Mutations in a minibinder against a bacterial ArsR-type helix-turn-helix domain

The starting design is a helical minibinder of 67 residues. Its first and third helices, and the loop after the first, lie against helices and a neighboring strand-and-loop segment of the target, a bacterial HTH arsR-type domain-containing protein. All structures and binding effects described here come from computation rather than measurement.

Target sequence: MPPRECIDSSLAVWPNDQPLRTEARVLDKRRYERRSKIIKALAHPSRLLIVDALAEGERCVCELQELVGSDISTVSKHLALMREAGLVADHKQGLKVFYRLQVPCILKFFGCIDAVERNLEAPGGRASDGRQAADSLEST

Starting design: SDERFRELREELEMIVNLEELLKMSDEEALEALREEYDEMLGGKDPEKVERDAQMMLAVVRRIRAQQ

Predicted starting complex, target first:
Amino acid sequence: MPPRECIDSSLAVWPNDQPLRTEARVLDKRRYERRSKIIKALAHPSRLLIVDALAEGERCVCELQELVGSDISTVSKHLALMREAGLVADHKQGLKVFYRLQVPCILKFFGCIDAVERNLEAPGGRASDGRQAADSLEST
Amino acid sequence: SDERFRELREELEMIVNLEELLKMSDEEALEALREEYDEMLGGKDPEKVERDAQMMLAVVRRIRAQQ
Repeated sequence: MPPRECIDSSLAVWPNDQPLRTEARVLDKRRYERRSKIIKALAHPSRLLIVDALAEGERCVCELQELVGSDISTVSKHLALMREAGLVADHKQGLKVFYRLQVPCILKFFGCIDAVERNLEAPGGRASDGRQAADSLEST
Repeated sequence: SDERFRELREELEMIVNLEELLKMSDEEALEALREEYDEMLGGKDPEKVERDAQMMLAVVRRIRAQQ
């Protein structure tokens, strides 16, 4: 990833005053704040369910309310949080509002989460390949 | 309150196409809101449908007055 022009003192607020030393991958605090905001928007059972429901296609609020089982005010707040984070988008068709996943690839993340649970249940609790996980982190 | 109004406006925008709703008369908007809330409640609570529809009509009217 090429460095950005303004990647200097803004990184100084991480665990110490200095930027991380990898010049090719200067860590930008704002990137991690954005990632955190997105992950926080997923961090609720109802919002995870909404993501799975939208994987099957666009849905209106009434369909999502039925699946979630919460009142409309609560479902609307979930959708507003997810839209604010960029996880869902809406479009209007007549009077109705339909929601869709903005980034369907997030579903692969759920696969990773499920894999963590399986590893904890396996005898010994070993990850299948720790070297593989390190390679994935470094291969960008 | 102004905070409550903003919360209800946001809720309304998440549920219905507000631009279309604002073009309607009060009577047309109320009927449209009744239909949407009735669908969301599965036809099971007509008193709540009426309360929610009337509440949101008041939000629509306030938005019009601010324009």

On the binder's first helix, Glu11 hydrogen-bonds to target Ser73, Ile15 touches target Ile72, and Met14 lies among target Ser76, Leu79, Ala80, Arg83 and Tyr99. Binder Val16, Asn17 and Leu21 gather around target Leu95. On the third helix, Glu36 and Glu39 form salt bridges with target Lys96, while Met40 rests on target Cys62 and Ile72. Each variant is built on and compared with the incumbent, the best design so far. Mutations always refer to the binder.

The first variant is Met14Tyr + Leu21Arg. Met14 occupies the patch around target Leu79 and Tyr99, and Leu21 leans on target Leu95. The pair is predicted to bind far worse, and no reliable pose emerges. A rigid ring may fit poorly where methionine bends, or a charge may be unwelcome beside Leu95.

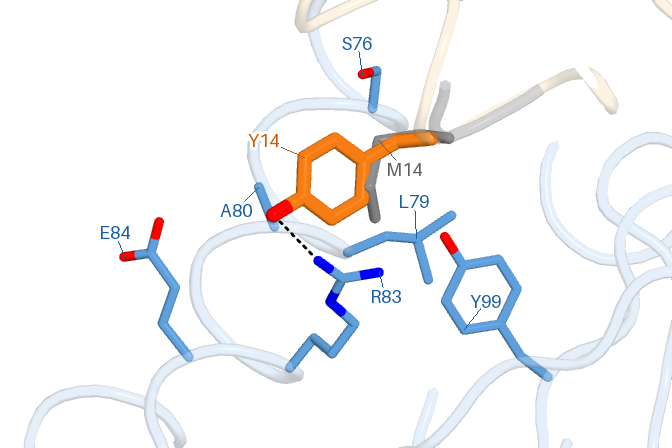
Met14Tyr near target Ser76, Leu79, Ala80, Arg83 and Tyr99, with the old side chain gray, the new one orange and target residues blue. Only one of the repeated predictions is pictured each time, with dashes for its possible hydrogen bonds; the text follows the consensus of the predictions, so the two can differ.

Glu11Pro + Glu13Phe replaces the hydrogen-bond partner of target Ser73 and a glutamate that grazes target Val97 and Tyr99. This variant ranks lower. Pro11 makes a backbone hydrogen bond to target Ser76 instead, and Phe13 remains peripheral. Losing the Ser73 bond and placing proline within a helix are both plausible costs.

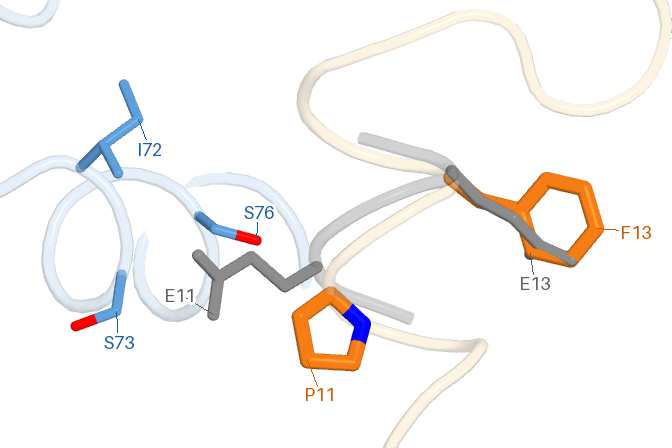
Glu11Pro + Glu13Phe with target Ile72, Ser73 and Ser76.

In Ile15Met + Asn17Asp, the original isoleucine sits on target Ile72, while the asparagine touches target Lys92 and Leu95 and bonds to the Gly94 backbone. The modelled interaction gets weaker. Met15 gives up Ile72, though its backbone bonds to target Val97. Asp17 loses the Gly94 bond, probably because aspartate lacks the amide hydrogen that asparagine can donate.

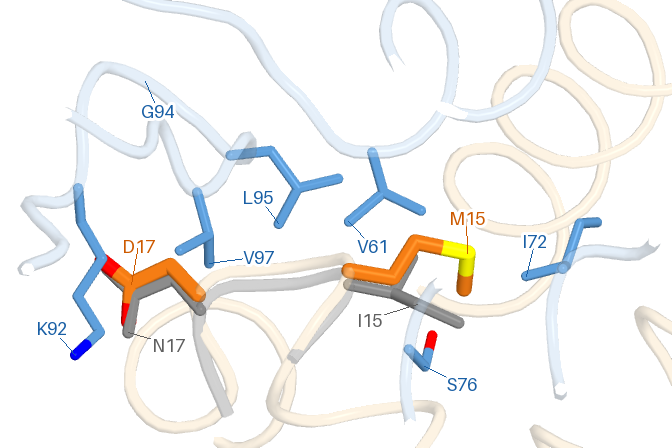
Ile15Met + Asn17Asp with target Val61, Ile72, Lys92, Gly94, Leu95 and Val97.

Glu39Tyr changes a residue that lies against target Cys62 and pairs with target Lys96. It is predicted to weaken binding. Tyrosine keeps the Cys62 contact but cannot form the salt bridge, which suggests that the ring does not make up for the missing charge.

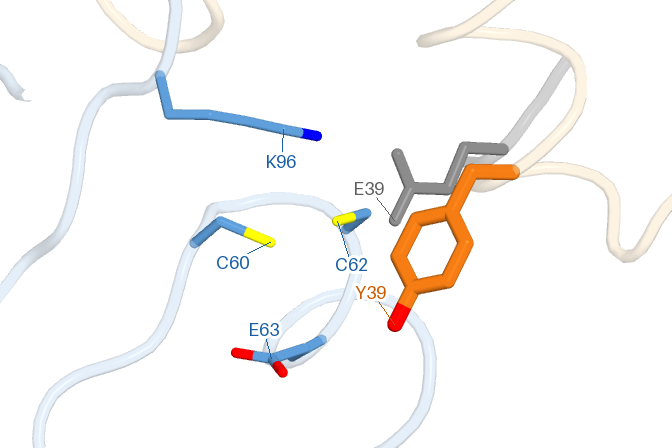
Glu39Tyr with target Cys60, Cys62, Glu63 and Lys96.

Glu36Asp + Met40Pro alters the third helix where Glu36 meets target Leu95 and Lys96 and Met40 covers target Cys62 and Ile72. The result is less likely to bind, by the model. Asp36 keeps its salt bridge but leaves Leu95, and Pro40 only skims the surface. Binder Met24 reaches Leu95, while Val16 loses that contact and Glu39 loses its salt bridge. Proline may both distort the helix and leave a hydrophobic patch uncovered.

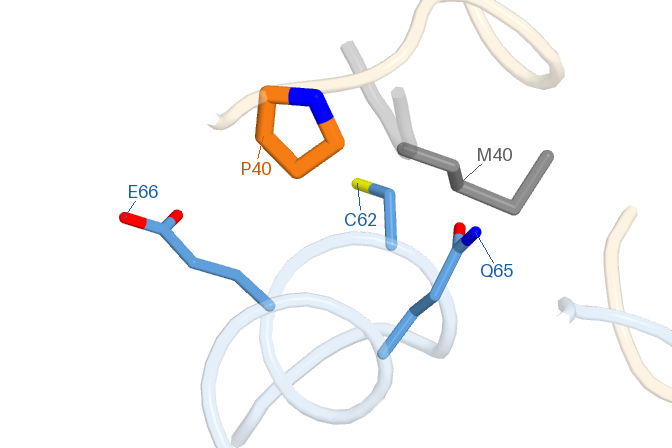
Met40Pro with target Cys62, Gln65 and Glu66, the old binder superimposed on the new pose.

Glu39Trp returns to the glutamate that contacts target Cys62 and Lys96. It ranks below the incumbent. Tryptophan spreads across target Cys60 and Cys62 without the salt bridge, so extra aromatic surface again seems a poor exchange for the acid.

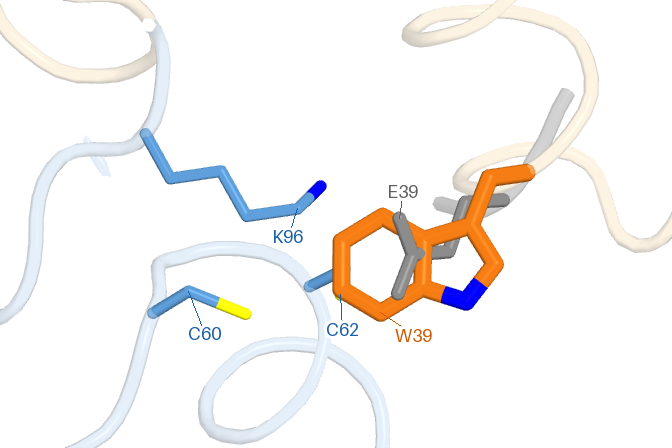
Glu39Trp with target Cys60, Cys62 and Lys96.

Val16Ile + Leu41Arg combines a loop residue resting on target Leu95 with a third-helix residue that has no lasting target contact. This design is predicted to bind far better and becomes the incumbent. Ile16 only brushes target Leu95 and Val97, Arg41 makes no persistent contact, and binder Met24 now settles against Leu95. These contacts do not explain so large a gain, and neither mutation can be credited alone.

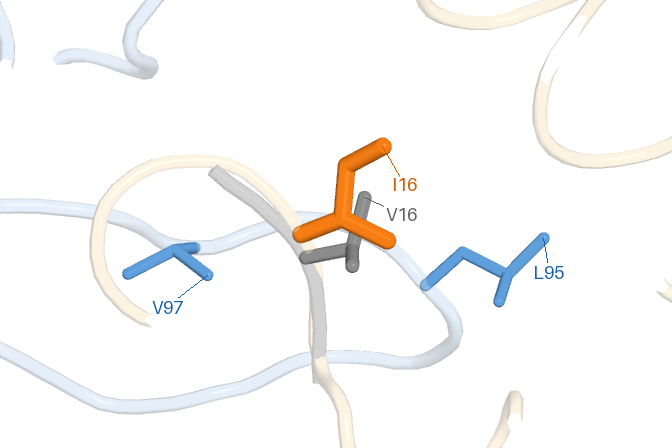
Val16Ile with target Leu95 and Val97.

Met14Arg + Ile16Val puts a charge into the methionine's patch by target Leu79 and restores valine where isoleucine brushes target Leu95. The modelled interaction weakens. Arg14 hydrogen-bonds to target Ser76 but no longer packs against Leu79, Arg83 or Tyr99. Binder Val16 and Glu36 touch Leu95 as Met24 leaves it. Lost hydrophobic packing and repulsion from Arg83 are likely costs, though the valine may contribute.

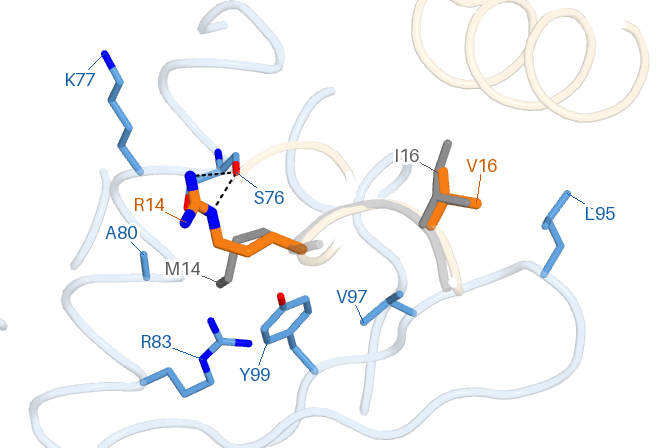
Met14Arg + Ile16Val with target Ser76, Ala80, Arg83, Leu95 and Tyr99.

Glu36Leu replaces a glutamate that forms a salt bridge with target Lys96. It is predicted to strengthen binding and is carried forward. Leu36 itself just grazes target Cys62, while binder Ile16 closes onto target Leu95 and Leu21 moves off it. This salt bridge appears dispensable, and a nonpolar residue may help the nearby loop settle.

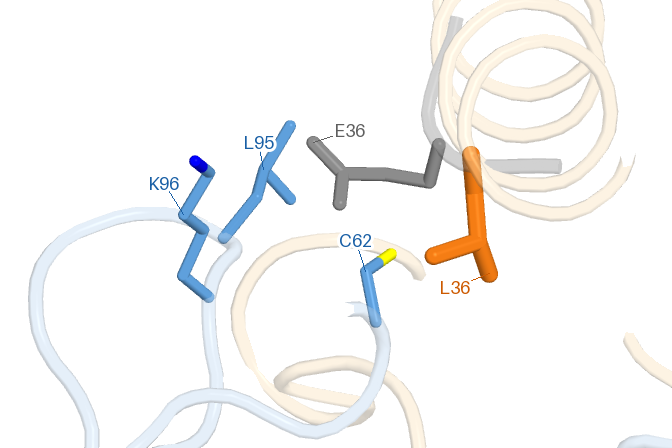
Glu36Leu with target Cys62, Leu95 and Lys96.

Glu11Gln + Tyr37Gly neutralizes the partner of target Ser73 and removes a ring that lightly touches target Ile72. The variant is less likely to bind, by the model. Gln11 stays against Ser73 without the hydrogen bond, and Gly37 has no stable contact. Glycine may also loosen the third helix, so either mutation could be responsible.

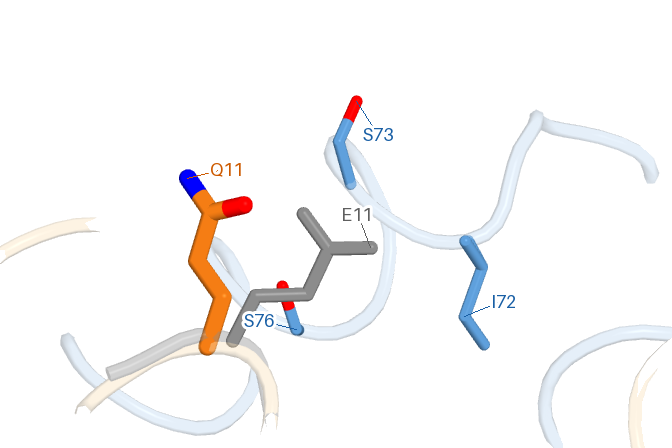
Glu11Gln with target Ile72, Ser73 and Ser76.

Ile16Val + Glu20Gly shortens the side chain lying on target Leu95 and removes one at the edge of target Gly94 and Leu95. It ranks lower. Val16 still meets Leu95 and Gly20 brushes it, so the contacts say little about why. Less hydrophobic bulk or a more flexible second helix could be the cause.

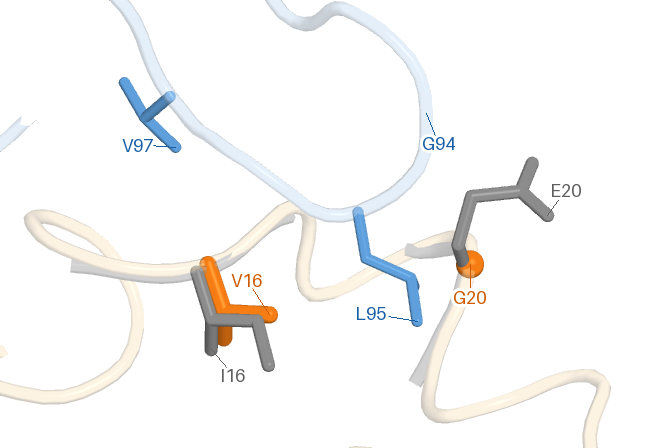
Ile16Val + Glu20Gly with target Gly94, Leu95 and Val97.

Glu11Phe exchanges the glutamate bonded to target Ser73 for an aromatic residue. The modelled interaction gets much weaker. Phenylalanine lies across target Ile72, Ser73 and Ser76 but offers no side-chain hydrogen bond. Covering serine hydroxyls without giving them a partner is probably costly.

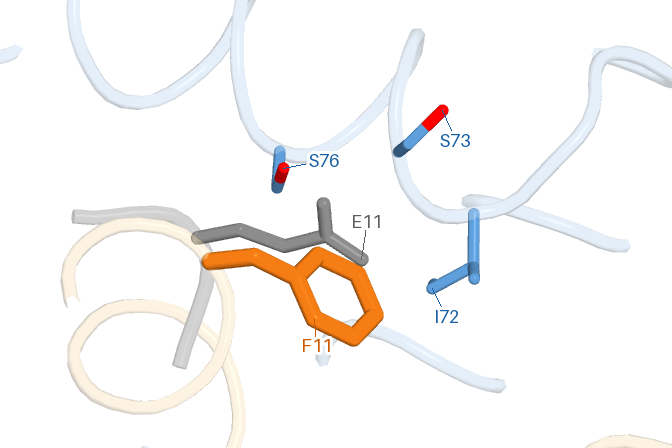
Glu11Phe with target Ile72, Ser73 and Ser76.

Met14His + Asn17His changes the residues that engage the target's Leu79 patch and its Lys92 to Leu95 segment. The pair is predicted to bind much worse. His17 reproduces the asparagine's contacts, whereas His14 adds a hydrogen bond to target Tyr99 but loses Leu79 and Arg83. Binder Glu11 also loses its bond to target Ser73. This points toward position 14, where a short polar ring may fill the space poorly, without clearing His17.

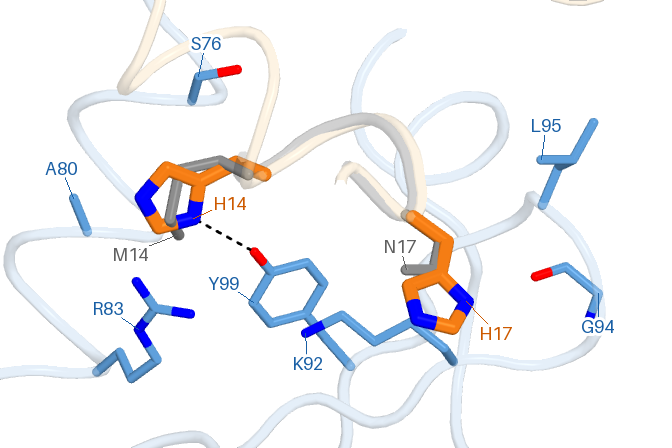
Met14His + Asn17His with target Ser76, Ala80, Arg83, Lys92, Gly94, Leu95 and Tyr99.

In Ala32Phe + Glu39Asp, the alanine is marginally in touch with target Leu95, and the glutamate by now rests only on target Cys62. This variant ranks far lower. Phe32 presses against Leu95, as does binder Glu20, but Asp39 loses hold of the target and binder Ile15 loses target Val61. Aspartate may be too short despite its charge, and the new ring may push the binder out of position.

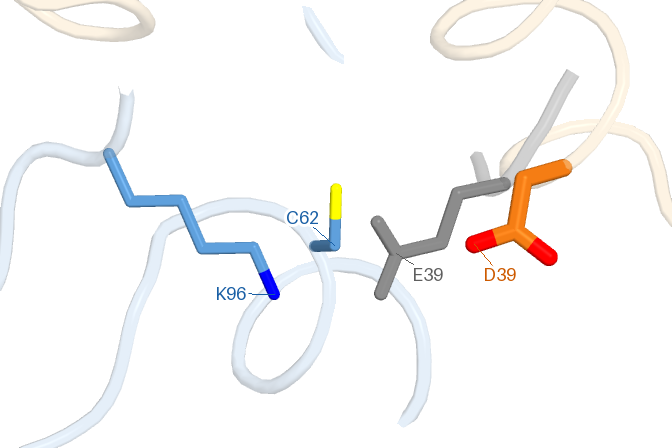
Glu39Asp with target Cys62 and Lys96.

Asn17Leu + Glu39Val puts hydrophobic side chains in place of the asparagine bonded to target Gly94 and the glutamate on target Cys62. The design is far less likely to bind, by the model, and has no dependable pose. Leucine cannot supply the side-chain hydrogen bond, and valine is short, uncharged and less suited to a helix, so both may contribute.

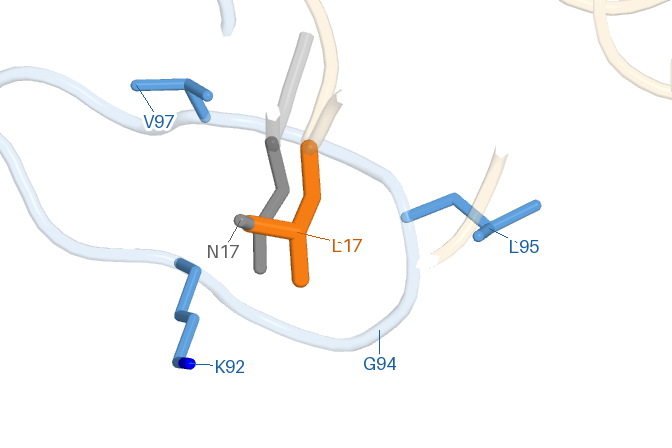
Asn17Leu with target Lys92, Gly94, Leu95 and Val97.

Glu10Gln + Met40Phe changes a glutamate with no regular target contact and a methionine now lying on target Cys62, Gln65 and Ile72. It is predicted to bind better and takes over as the incumbent. Phe40 keeps those contacts, extends to target Val61 and makes a backbone hydrogen bond to Gln65, while Gln10 grazes target Ala80. Fuller coverage of this largely nonpolar patch is a plausible reason, although the mutations are not tested separately.

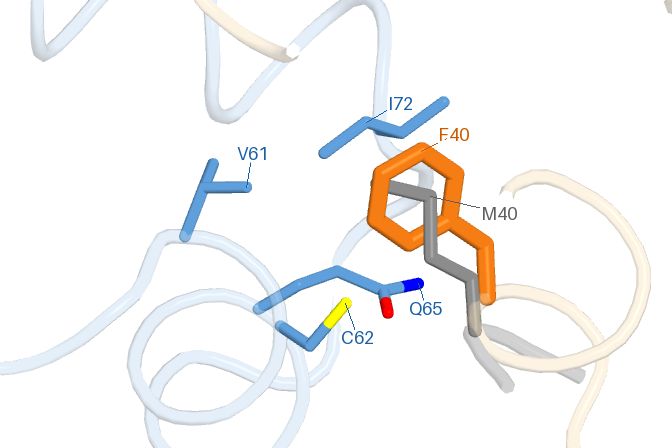
Met40Phe with target Val61, Cys62, Gln65 and Ile72.

Phe40Leu + Asp52Glu replaces that ring, along with a fourth-helix residue that does not engage the target. Predicted binding is essentially unchanged, and the incumbent stays. Leu40 loses target Val61 but retains Cys62, Ile72 and Gln65, including the backbone bond, and Glu52 stays out of the interface. Position 40 seems to need hydrophobic bulk more than an aromatic ring.

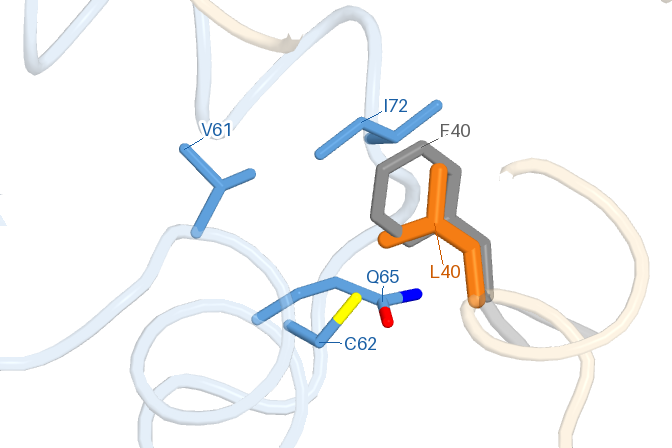
Phe40Leu with target Val61, Cys62, Gln65 and Ile72.

Ile15Trp + Ile16Phe enlarges the side chains that sit on target Val61 and Ile72 and on target Leu95, respectively. The pair is predicted to weaken binding sharply. Trp15 makes widespread contacts, with hydrogen bonds to target Ile72, Ser76 and Val97, while Phe16 only skims Leu95 and Val97. Binder Glu39 regains its salt bridge, but Glu11 and Phe40 lose their bonds to target Ser73 and Gln65. The large rings probably displace their neighbors, outweighing the added contact.

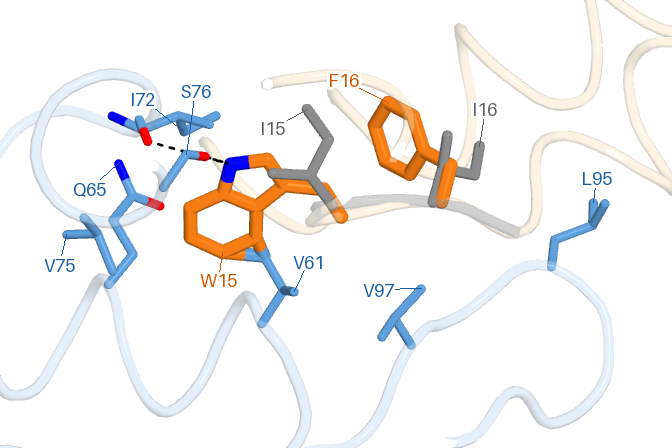
Ile15Trp + Ile16Phe with target Val61, Gln65, Ile72, Val75, Ser76, Leu95 and Val97.

Glu11Lys reverses the charge of the residue bonded to target Ser73. It ranks lower than the incumbent. Lysine keeps both the contact and a hydrogen bond to Ser73, so the bond alone does not account for the preference for glutamate. A negative charge may better suit this target helix, which carries Lys77 one turn away.

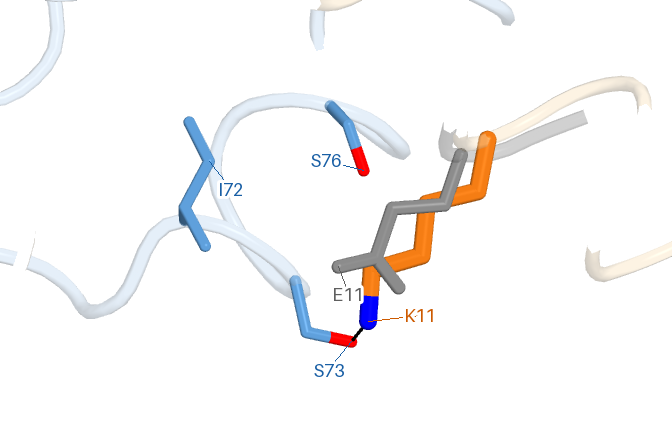
Glu11Lys with target Ile72, Ser73 and Ser76.

The best design overall carries Glu10Gln + Val16Ile + Glu36Leu + Met40Phe + Leu41Arg. It is predicted to bind far better than the starting design, and its interface is modelled with confidence.

Final design: SDERFRELRQELEMIINLEELLKMSDEEALEALRELYDEFRGGKDPEKVERDAQMMLAVVRRIRAQQ

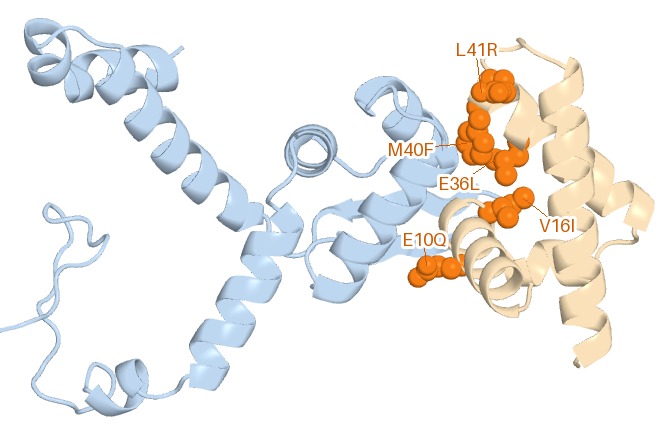
The whole final complex, with the target pale blue, the binder pale orange and side chains that differ from the start shown as orange spheres.

The predictions favor a binder that covers the target's nonpolar patches with well-fitted side chains and keeps particular polar residues beside them. On the first helix, they favor glutamate at 11 for target Ser73, flexible methionine at 14 for target Leu79, Ala80, Arg83 and Tyr99, and compact isoleucine at 15 for target Val61 and Ile72. Binder Ile16 and Met24 cover target Leu95, and Asn17 bonds to the backbone of the same target loop. On the third helix, Tyr37 meets target Ile72, and the preferred residues are leucine at 36, glutamate at 39 against target Cys62, and phenylalanine or leucine at 40. Gln10 and Arg41 belong to improved variants, but their own effects are unresolved.

The predictions disfavor aromatic residues at 11 and 39, and lysine at 11. Variants with rings at 14 to 16, arginine at 14, shorter side chains at 39, or proline or glycine in the helices also rank lower, though that evidence comes from paired mutations. Added contact is a poor guide on this target, especially when it costs the hydrogen bonds and close packing already in place.